Side-chain changes in a nanobody designed against a winged helix-turn-helix regulator

A phenylalanine set among arginines, close to a proline-rich loop, marks this site on a winged helix-turn-helix transcriptional regulator from Actinomycetes. All structures and binding changes described here come from a computer model's assessment of predicted interfaces, and none is measured.

Target sequence: MTNVASEKVFEETAESCGLIRDVLALIGEKWSVIVLDQLRDGPLRFNELRRAAAPVTQRMLSGSLRGLERDGLITRTVYPTVPPKVEYELTEAGRALNSLVYGVAGWADRYLPTVTASRTSYQETR

Starting nanobody: EVQLQASGGGFVQPGGSLRLSCAASGSISDFNFVGWFRQAPGKEREFVSAIEMDDRSPSYYADSVKGRFTISRDNSKNTVYLQMNSLRAEDTATYYCAPADFEDDPGESDYWGQGTQVTVSS

Co-folded model of the target and the binder:
């Protein structure tokens, strides 16, 4: 059965579709993808992330970090110093998602002028 | 932004007790840490205590207050407390609570609100 793998590529389930939509929603979350990108070179602390992702608010950054930790894309490590210290770091899954997002950005960089021109032309003929 | 507001200050004699409250305008569970800081006139603001907003709620104390102060939280009231016992004249300060994602720079918290005055005097 030399084509069994190709049949599985075209199979889809309700569960599989839901997971794909979840990933697409995540890469559409501005602050989440910015945070993942900022962590590409190693762990950072909260205020390091906030400064790097300015003008993100504390509330937006906290929400994004909580969601990313929940989804297993970052880890949060607490060091019990006085005062305590917290660091955030990409997981393997978080690094893989960054690669996917970089591909989307590459497409946009290459084709956004085409999209813009098409939008302008569409409006002008209507 | 969520605001934190300290209250419960007052005048006490040495050896007395006082309980401060830190109430949040939003969900206090959205912070990693809530901390207490204090500033006496002419001095820099200093760390007093912090509590982590996770399930275990571990607490942290400056050496100068360890054993005398206790930090706690009540998520149902969206509030963190600082119980101050065995108060001394050197505890006299304005006390602030803030979200406390601690870094090496002492002034990193941008959420300084109105403080509450604690005065320990004979």
């Amino acid at each position: 059965m030399t084509n069994v793998a190709s049949e599985k590529v075209f199979e889809e389930t309700a569960e599989s579709c839901g997971l794909i939509r979840d990933v697409l929603a995540l890469i559409g979350e501005k602050w989440s993808v910015i945070v993942l990108d900022q962590l590409r070179d190693g762990p950072l602390r909260f205020n390091e992330l906030r400064r790097a992702a300015a003008p993100v608010t504390q509330r937006m950054l906290s929400g994004s970090l909580r969601g990313l930790e929940r989804d297993g894309l970052i880890t949060r490590t607490v060091y019990p110093t006085v005062p305590p210290k917290v660091e955030y770091e990409l997981t393997e899954a978080g690094r893989a998602l960054n690669s996917l997002v970089y591909g989307v950005a590459g497409w946009a960089d290459r084709y956004l002028p085409t999209v813009t021109a098409s939008r302008t032309s569409y409006q002008e003929t209507r | 932004e969520v605001q934190l507001q300290a209250s419960g200050g007052g005048f006490v004699q040495p050896g007395g007790s006082l309980r401060l409250s830190c109430a949040a305008s939003g969900s206090i569970s959205d912070f990693n840490f809530v901390g207490w800081f204090r500033q006496a006139p002419g001095k820099e603001r200093e760390f007093v205590s912090a509590i982590e907003m996770d399930d275990r709620s571990p607490s942290y104390y400056a050496d100068s207050v360890k054993g005398r102060f206790t930090i706690s939280r009540d998520n149902s009231k969206n509030t963190v407390y600082l119980q101050m016992n065995s108060l001394r004249a050197e505890d006299t300060a304005t006390y602030y609570c803030a979200p406390a994602d601690f870094e090496d720079d002492p002034g990193e918290s941008d959420y300084w609100g109105q403080g509450t005055q604690v005065t320990v005097s004979s």

Numbering is sequential along each chain and follows no antibody scheme. All changes are in the binder, and each step is made on, and compared with, the best design so far.

Step 1. Y to F at position 111 alters a CDR3 residue with no steady target contact. Predicted binding stays about where it was. F111 rests against target Q58, but this contact brings no evident benefit, and the starting design is retained.

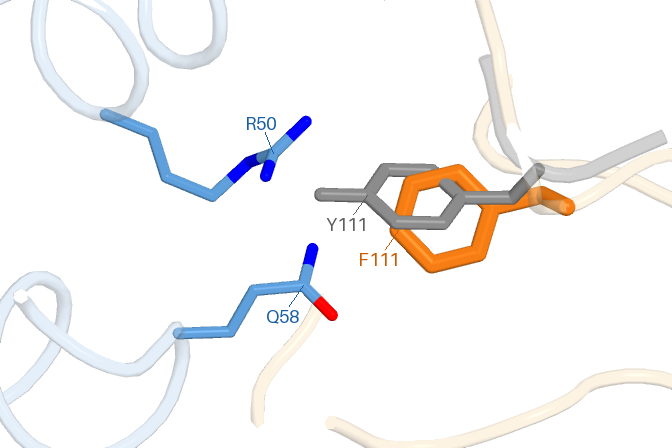
Y to F at position 111 near target R50 and Q58, with the old side chain gray, the new one orange and target residues blue. Throughout, dashed lines are the polar contacts of just the one model drawn; the description keeps to bonds found in a majority of the models.

Step 2. F to H at position 33 replaces a CDR1 ring lying against target P84 and V86, while E to R at position 52 replaces a CDR2 salt bridge partner of target R76. According to the structural model, the pair decreases binding, and it is discarded. No reliable pose emerges. A more polar ring on a nonpolar patch and a positive charge facing an arginine are both plausible causes.

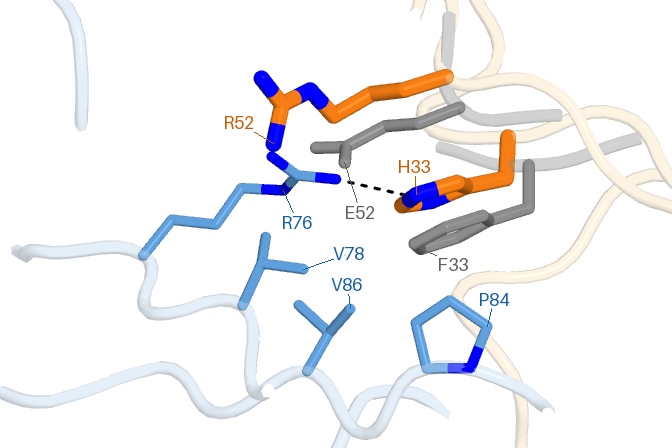
F to H at position 33 and E to R at position 52, with target R76, V78, P84 and V86.

Step 3. E to Y at position 103 and E to D at position 108 both fall in CDR3. E103 touches target R45 and N47, hydrogen-bonds to the E48 backbone and pairs with R51; E108 has no steady partner. So edited, the binder is expected to bind more strongly, and both changes are kept. Y103 lies on target P83, D108 forms a salt bridge with target R50, and binder D105 takes over R51. The loop seems to gain ring packing while still satisfying the arginines, though neither change is tested alone.

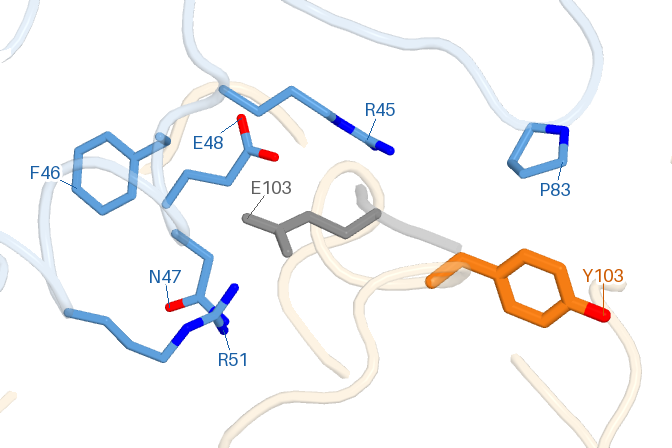
E to Y at position 103, with target R45, N47, R51 and P83.

Step 4. N to Y at position 32 replaces a CDR1 amide that hydrogen-bonds to target R76 and Y88 and touches V86. Applied to the best design so far, it disfavors predicted binding and is dropped. The model cannot place the binder with confidence, so no new contacts are available to explain the loss.

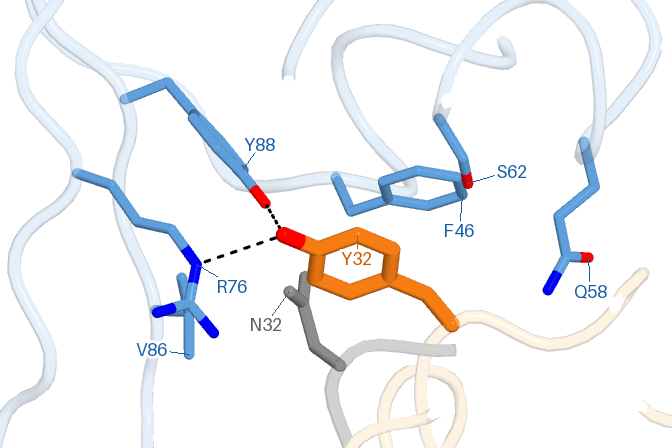
N to Y at position 32, with target R76, V86 and Y88.

Step 5. N to S at position 32 shortens the same side chain, and D to T at position 101 alters a CDR3 residue whose backbone hydrogen-bonds to target R45. Taken together, they appear to disfavor binding in the model, and neither is kept. The pose is again uncertain. Shorter reach at 32 or the loss of an acid beside a basic surface could be responsible.

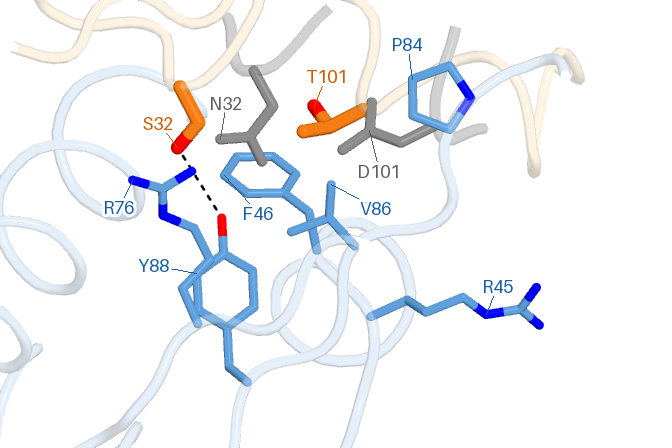
N to S at position 32 and D to T at position 101, with target R45, R76 and Y88.

Step 6. N to F at position 32 replaces the amide facing target R76 and Y88, and A to E at position 100 lengthens a CDR3 residue that only grazes target P83 and P84. Predicted binding goes up, and both changes carry forward. F32 settles against target F46, S62, L65, R66 and R76, while E100 lies along target F46 and hydrogen-bonds to Q58. Either could help by filling space beside the target's helices.

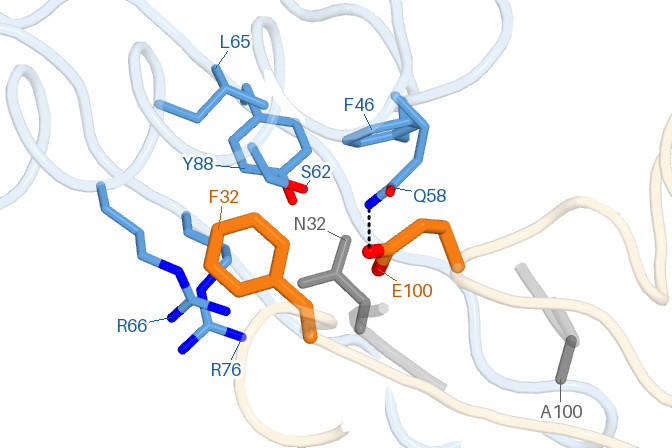
N to F at position 32 and A to E at position 100, with target F46, Q58, S62, L65, R66 and R76.

Step 7. D to N at position 101 neutralizes an acid that now pairs with target R45 and hydrogen-bonds to N47. F to S at position 102 removes a CDR3 ring resting on target N47 and R50. The structural model indicates decreased binding, so the pair is set aside. N101 reaches target F46, N47 and Q58 but forms no salt bridge, and S102 only brushes N47. Lost charge and lost packing may both contribute.

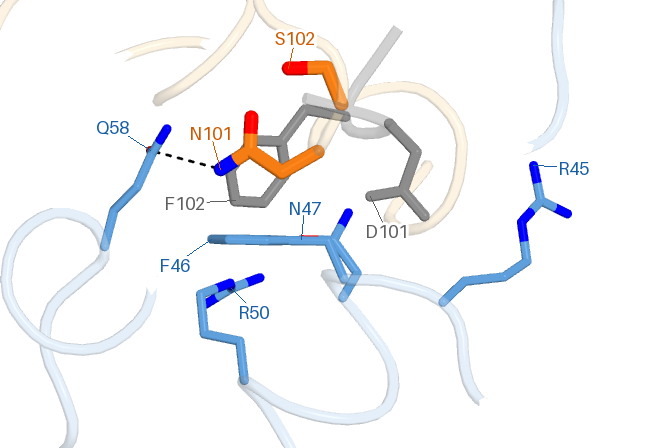
D to N at position 101 and F to S at position 102, with target R45, N47 and R50.

Step 8. F to W at position 33 enlarges the ring on target V78, P84 and V86, and Y to F at position 111 alters one now touching target R50. This binder is expected to bind much less strongly and is not kept. W33 makes only glancing contacts, and F111 has no steady partner. Tryptophan may be too bulky here, although the neutral result of step 1 does not clear F111, since position 111 has since gained a contact.

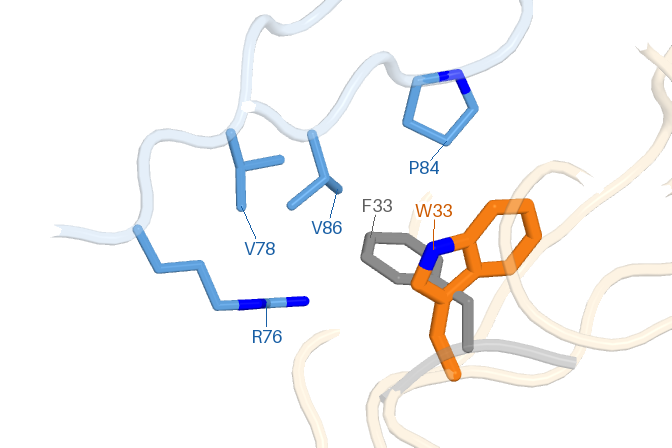
F to W at position 33, with target R76, V78, P84 and V86.

Step 9. F to N at position 32 restores the original residue in place of the ring against target F46, S62, L65, R66 and R76. The reversal is roughly binding-neutral in the model, and F32 stays. N32 scarcely reaches target R76 and Y88. The ring's broad contact thus seems dispensable, which points to E100 as the main source of the gain in step 6.

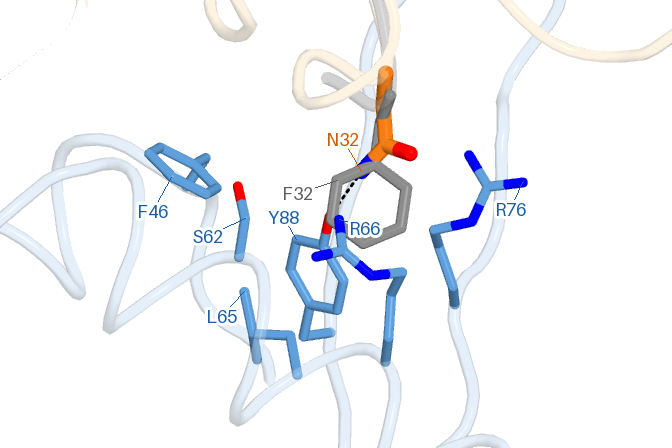
F to N at position 32, with target F46, L65, R66, R76 and Y88.

Step 10. Y to E at position 111 replaces the ring resting on target R50. Taken on its own, the change appears to favor predicted binding, and it is adopted. E111 keeps that contact and adds a salt bridge to R50, while binder F102 moves onto target P83 and P84. The added charge pair, which neither tyrosine nor phenylalanine can form, is the likely reason.

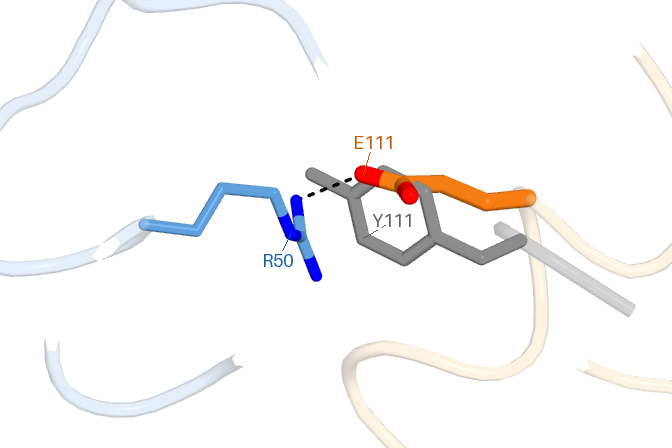
Y to E at position 111, with target R50.

Step 11. F to I at position 33 shrinks the side chain on target V78, P84 and V86, and R to S at position 56 alters a CDR2 residue without steady contact. Computed binding rises, and both changes are retained. I33 still covers target P84 and V86, S56 has no steady partner, and binder E52 loses its salt bridge to target R76. These contacts do not explain the gain; a snugger fit at 33 or less positive charge near a basic target might.

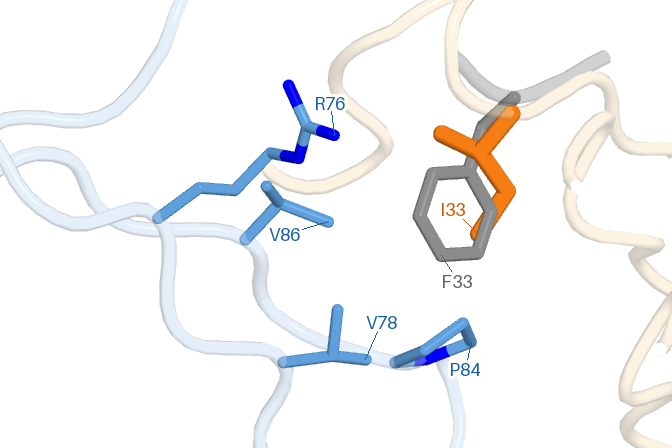
F to I at position 33, with target R76, V78, P84 and V86.

Step 12. A to T at position 50 enlarges a CDR2 residue on target P84. D to N at position 104 neutralizes a CDR3 acid that hydrogen-bonds to target N47 and pairs with R51. According to the model, binding decreases sharply, and the pair is rejected. N104 loses both partners and only skims target R45. T50 stays on P84, but binder I33 and F102 leave it, so crowding may compound the lost salt bridge.

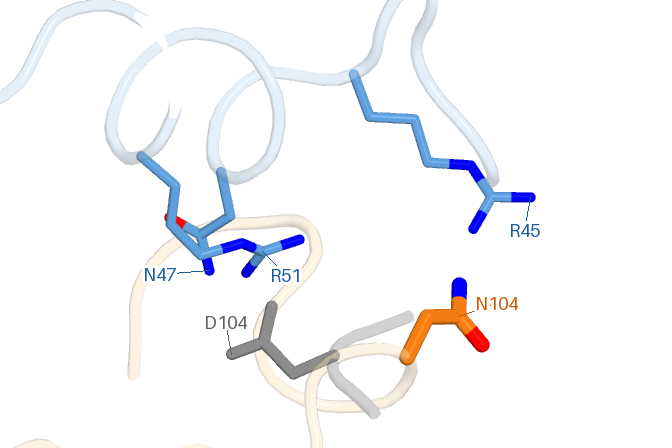
D to N at position 104, with target R45, N47 and R51.

Step 13. F to Q at position 32 replaces a ring now against target R76, V78 and V86. Y to F at position 103 removes the hydroxyl from a residue that lies against target R45, P83, P84 and K85 and hydrogen-bonds to T81 and the P83 backbone. The resulting binder is expected to bind far less strongly and is discarded. The pose shifts, leaving Q32 on target R76 and F103 on P84 alone. Because position 32 tolerates an amide in step 9, the missing hydroxyl is the stronger suspect, though it is not isolated.

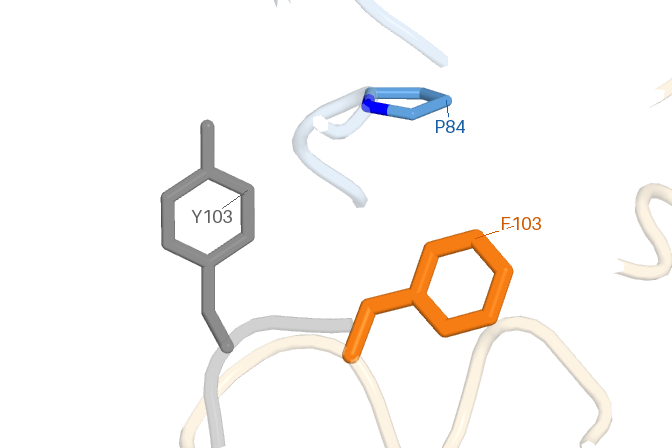
Y to F at position 103, with target P84.

Step 14. E to S at position 100 shortens the residue now touching target F46 and hydrogen-bonding to S62, and Y to E at position 103 removes the ring from the target's proline-rich loop. Applied to the best design so far, the pair strongly disfavors predicted binding and is dropped. S100 just grazes target P84. E103 pairs with target R45 and touches P83, apparently too little to replace the contacts lost at both positions.

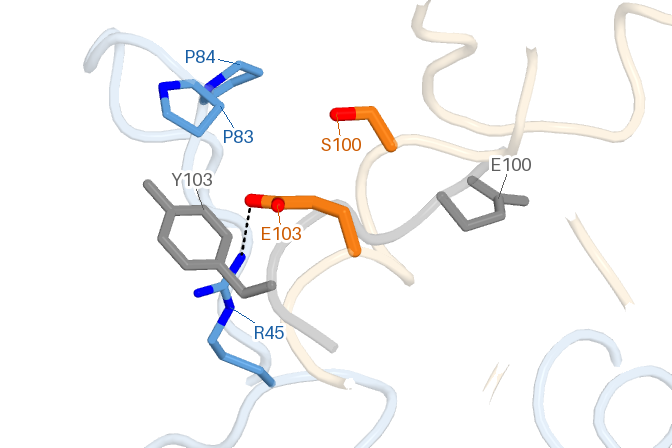
E to S at position 100 and Y to E at position 103, with target R45, P83 and P84.

Step 15. E to L at position 100 puts a nonpolar residue in place of the partner of target F46 and S62, again with Y to E at position 103 at the target's loop. Together they appear to disfavor modelled binding heavily, and neither is kept. L100 lies on target P83 and P84 instead, E103 makes only marginal contacts, and binder D101 loses its salt bridge to target R45. CDR3 seems to rearrange when both anchors are removed.

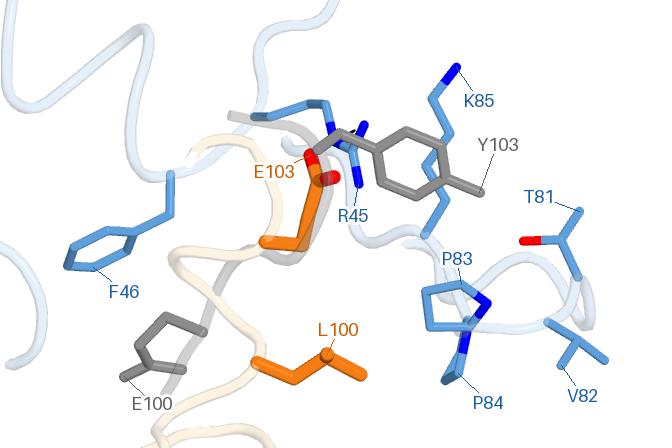
E to L at position 100 and Y to E at position 103, with target R45, F46, P83 and P84.

Step 16. D to F at position 30 alters a CDR1 residue whose backbone hydrogen-bonds to target R66, and F to Y at position 102 adds a hydroxyl to the ring on target P83 and P84. Predicted binding falls steeply, and the pair is abandoned. F30 preserves the backbone bond, but Y102 leaves the prolines, and the binder's E100 and D101 lose their bonds to target S62 and R45. The hydroxyl may unseat CDR3, and losing an acid near arginines may also matter.

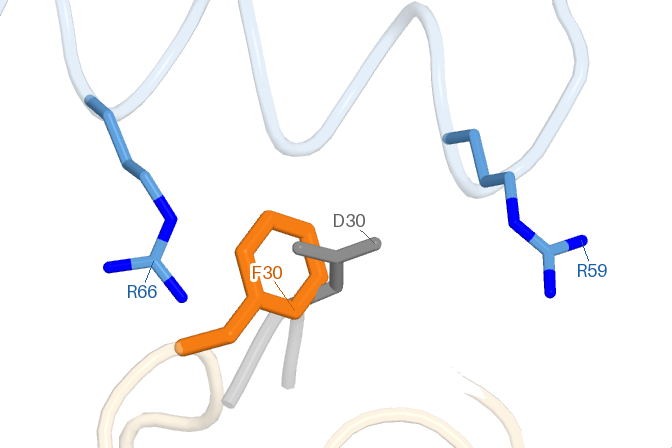
D to F at position 30, with target R59 and R66.

Step 17. E to W at position 100 puts a large ring in place of the acid at target F46 and S62. The structural model shows a large decrease in binding, and E100 stays. The pose shifts: W100 lies on target P83 and P84, while binder F102 moves to target F46, Q58 and S62. Like alanine, serine and leucine, tryptophan ends up by the prolines, suggesting that glutamate's length and polar tip are what engage the helices.

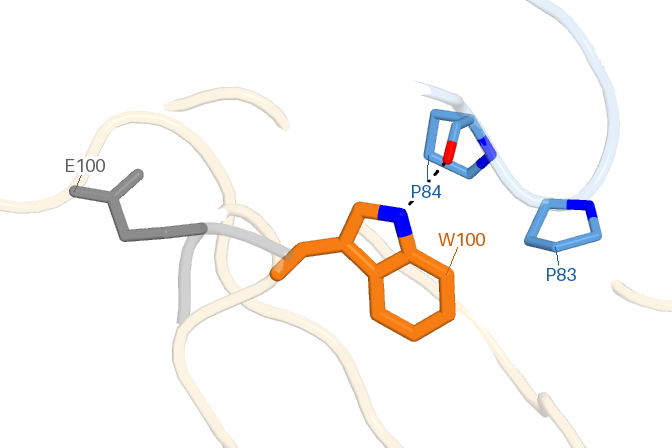
E to W at position 100, with target P83 and P84.

The best design overall is that of step 11. It carries F32, I33, S56, E100, Y103, D108 and E111, has a confidently modelled interface, and is predicted to bind far better than the start.

Final nanobody: EVQLQASGGGFVQPGGSLRLSCAASGSISDFFIVGWFRQAPGKEREFVSAIEMDDSSPSYYADSVKGRFTISRDNSKNTVYLQMNSLRAEDTATYYCAPEDFYDDPGDSDEWGQGTQVTVSS

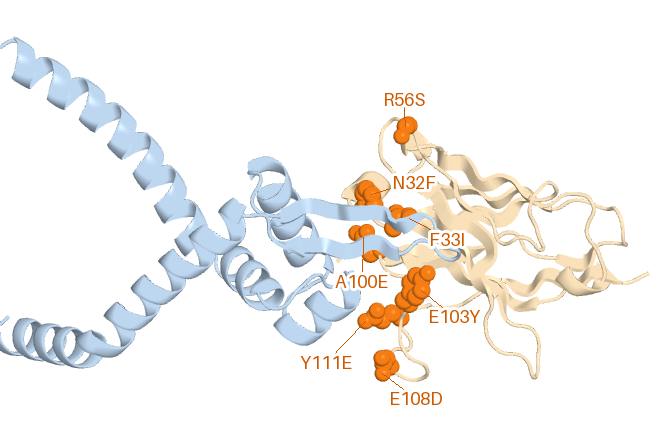
The final complex, with the target pale blue, the binder pale orange and side chains that differ from the start as orange spheres.

The predictions favor a binder that meets this target's arginines with acids: D101 for target R45, D104 for R51 and E111 for R50, with E100 reaching across target F46 to S62. Single changes support E100 and E111, whereas the evidence for D101 and D104 comes from paired changes.

On the target's loop from P80 to P84 and the neighboring V86, the predictions favor close hydrophobic packing. Binder I33, A50 and F102 supply it alongside the untested framework residues F47 and Y60, and Y103 adds both a ring and hydrogen bonds. Position 32 accepts phenylalanine or asparagine about equally. The model disfavors tyrosine at 32 and tryptophan at 100. Paired changes also argue against neutralizing the acids at 101 and 104, enlarging residues 33 or 50, and replacing F102 or Y103, even with a similar ring.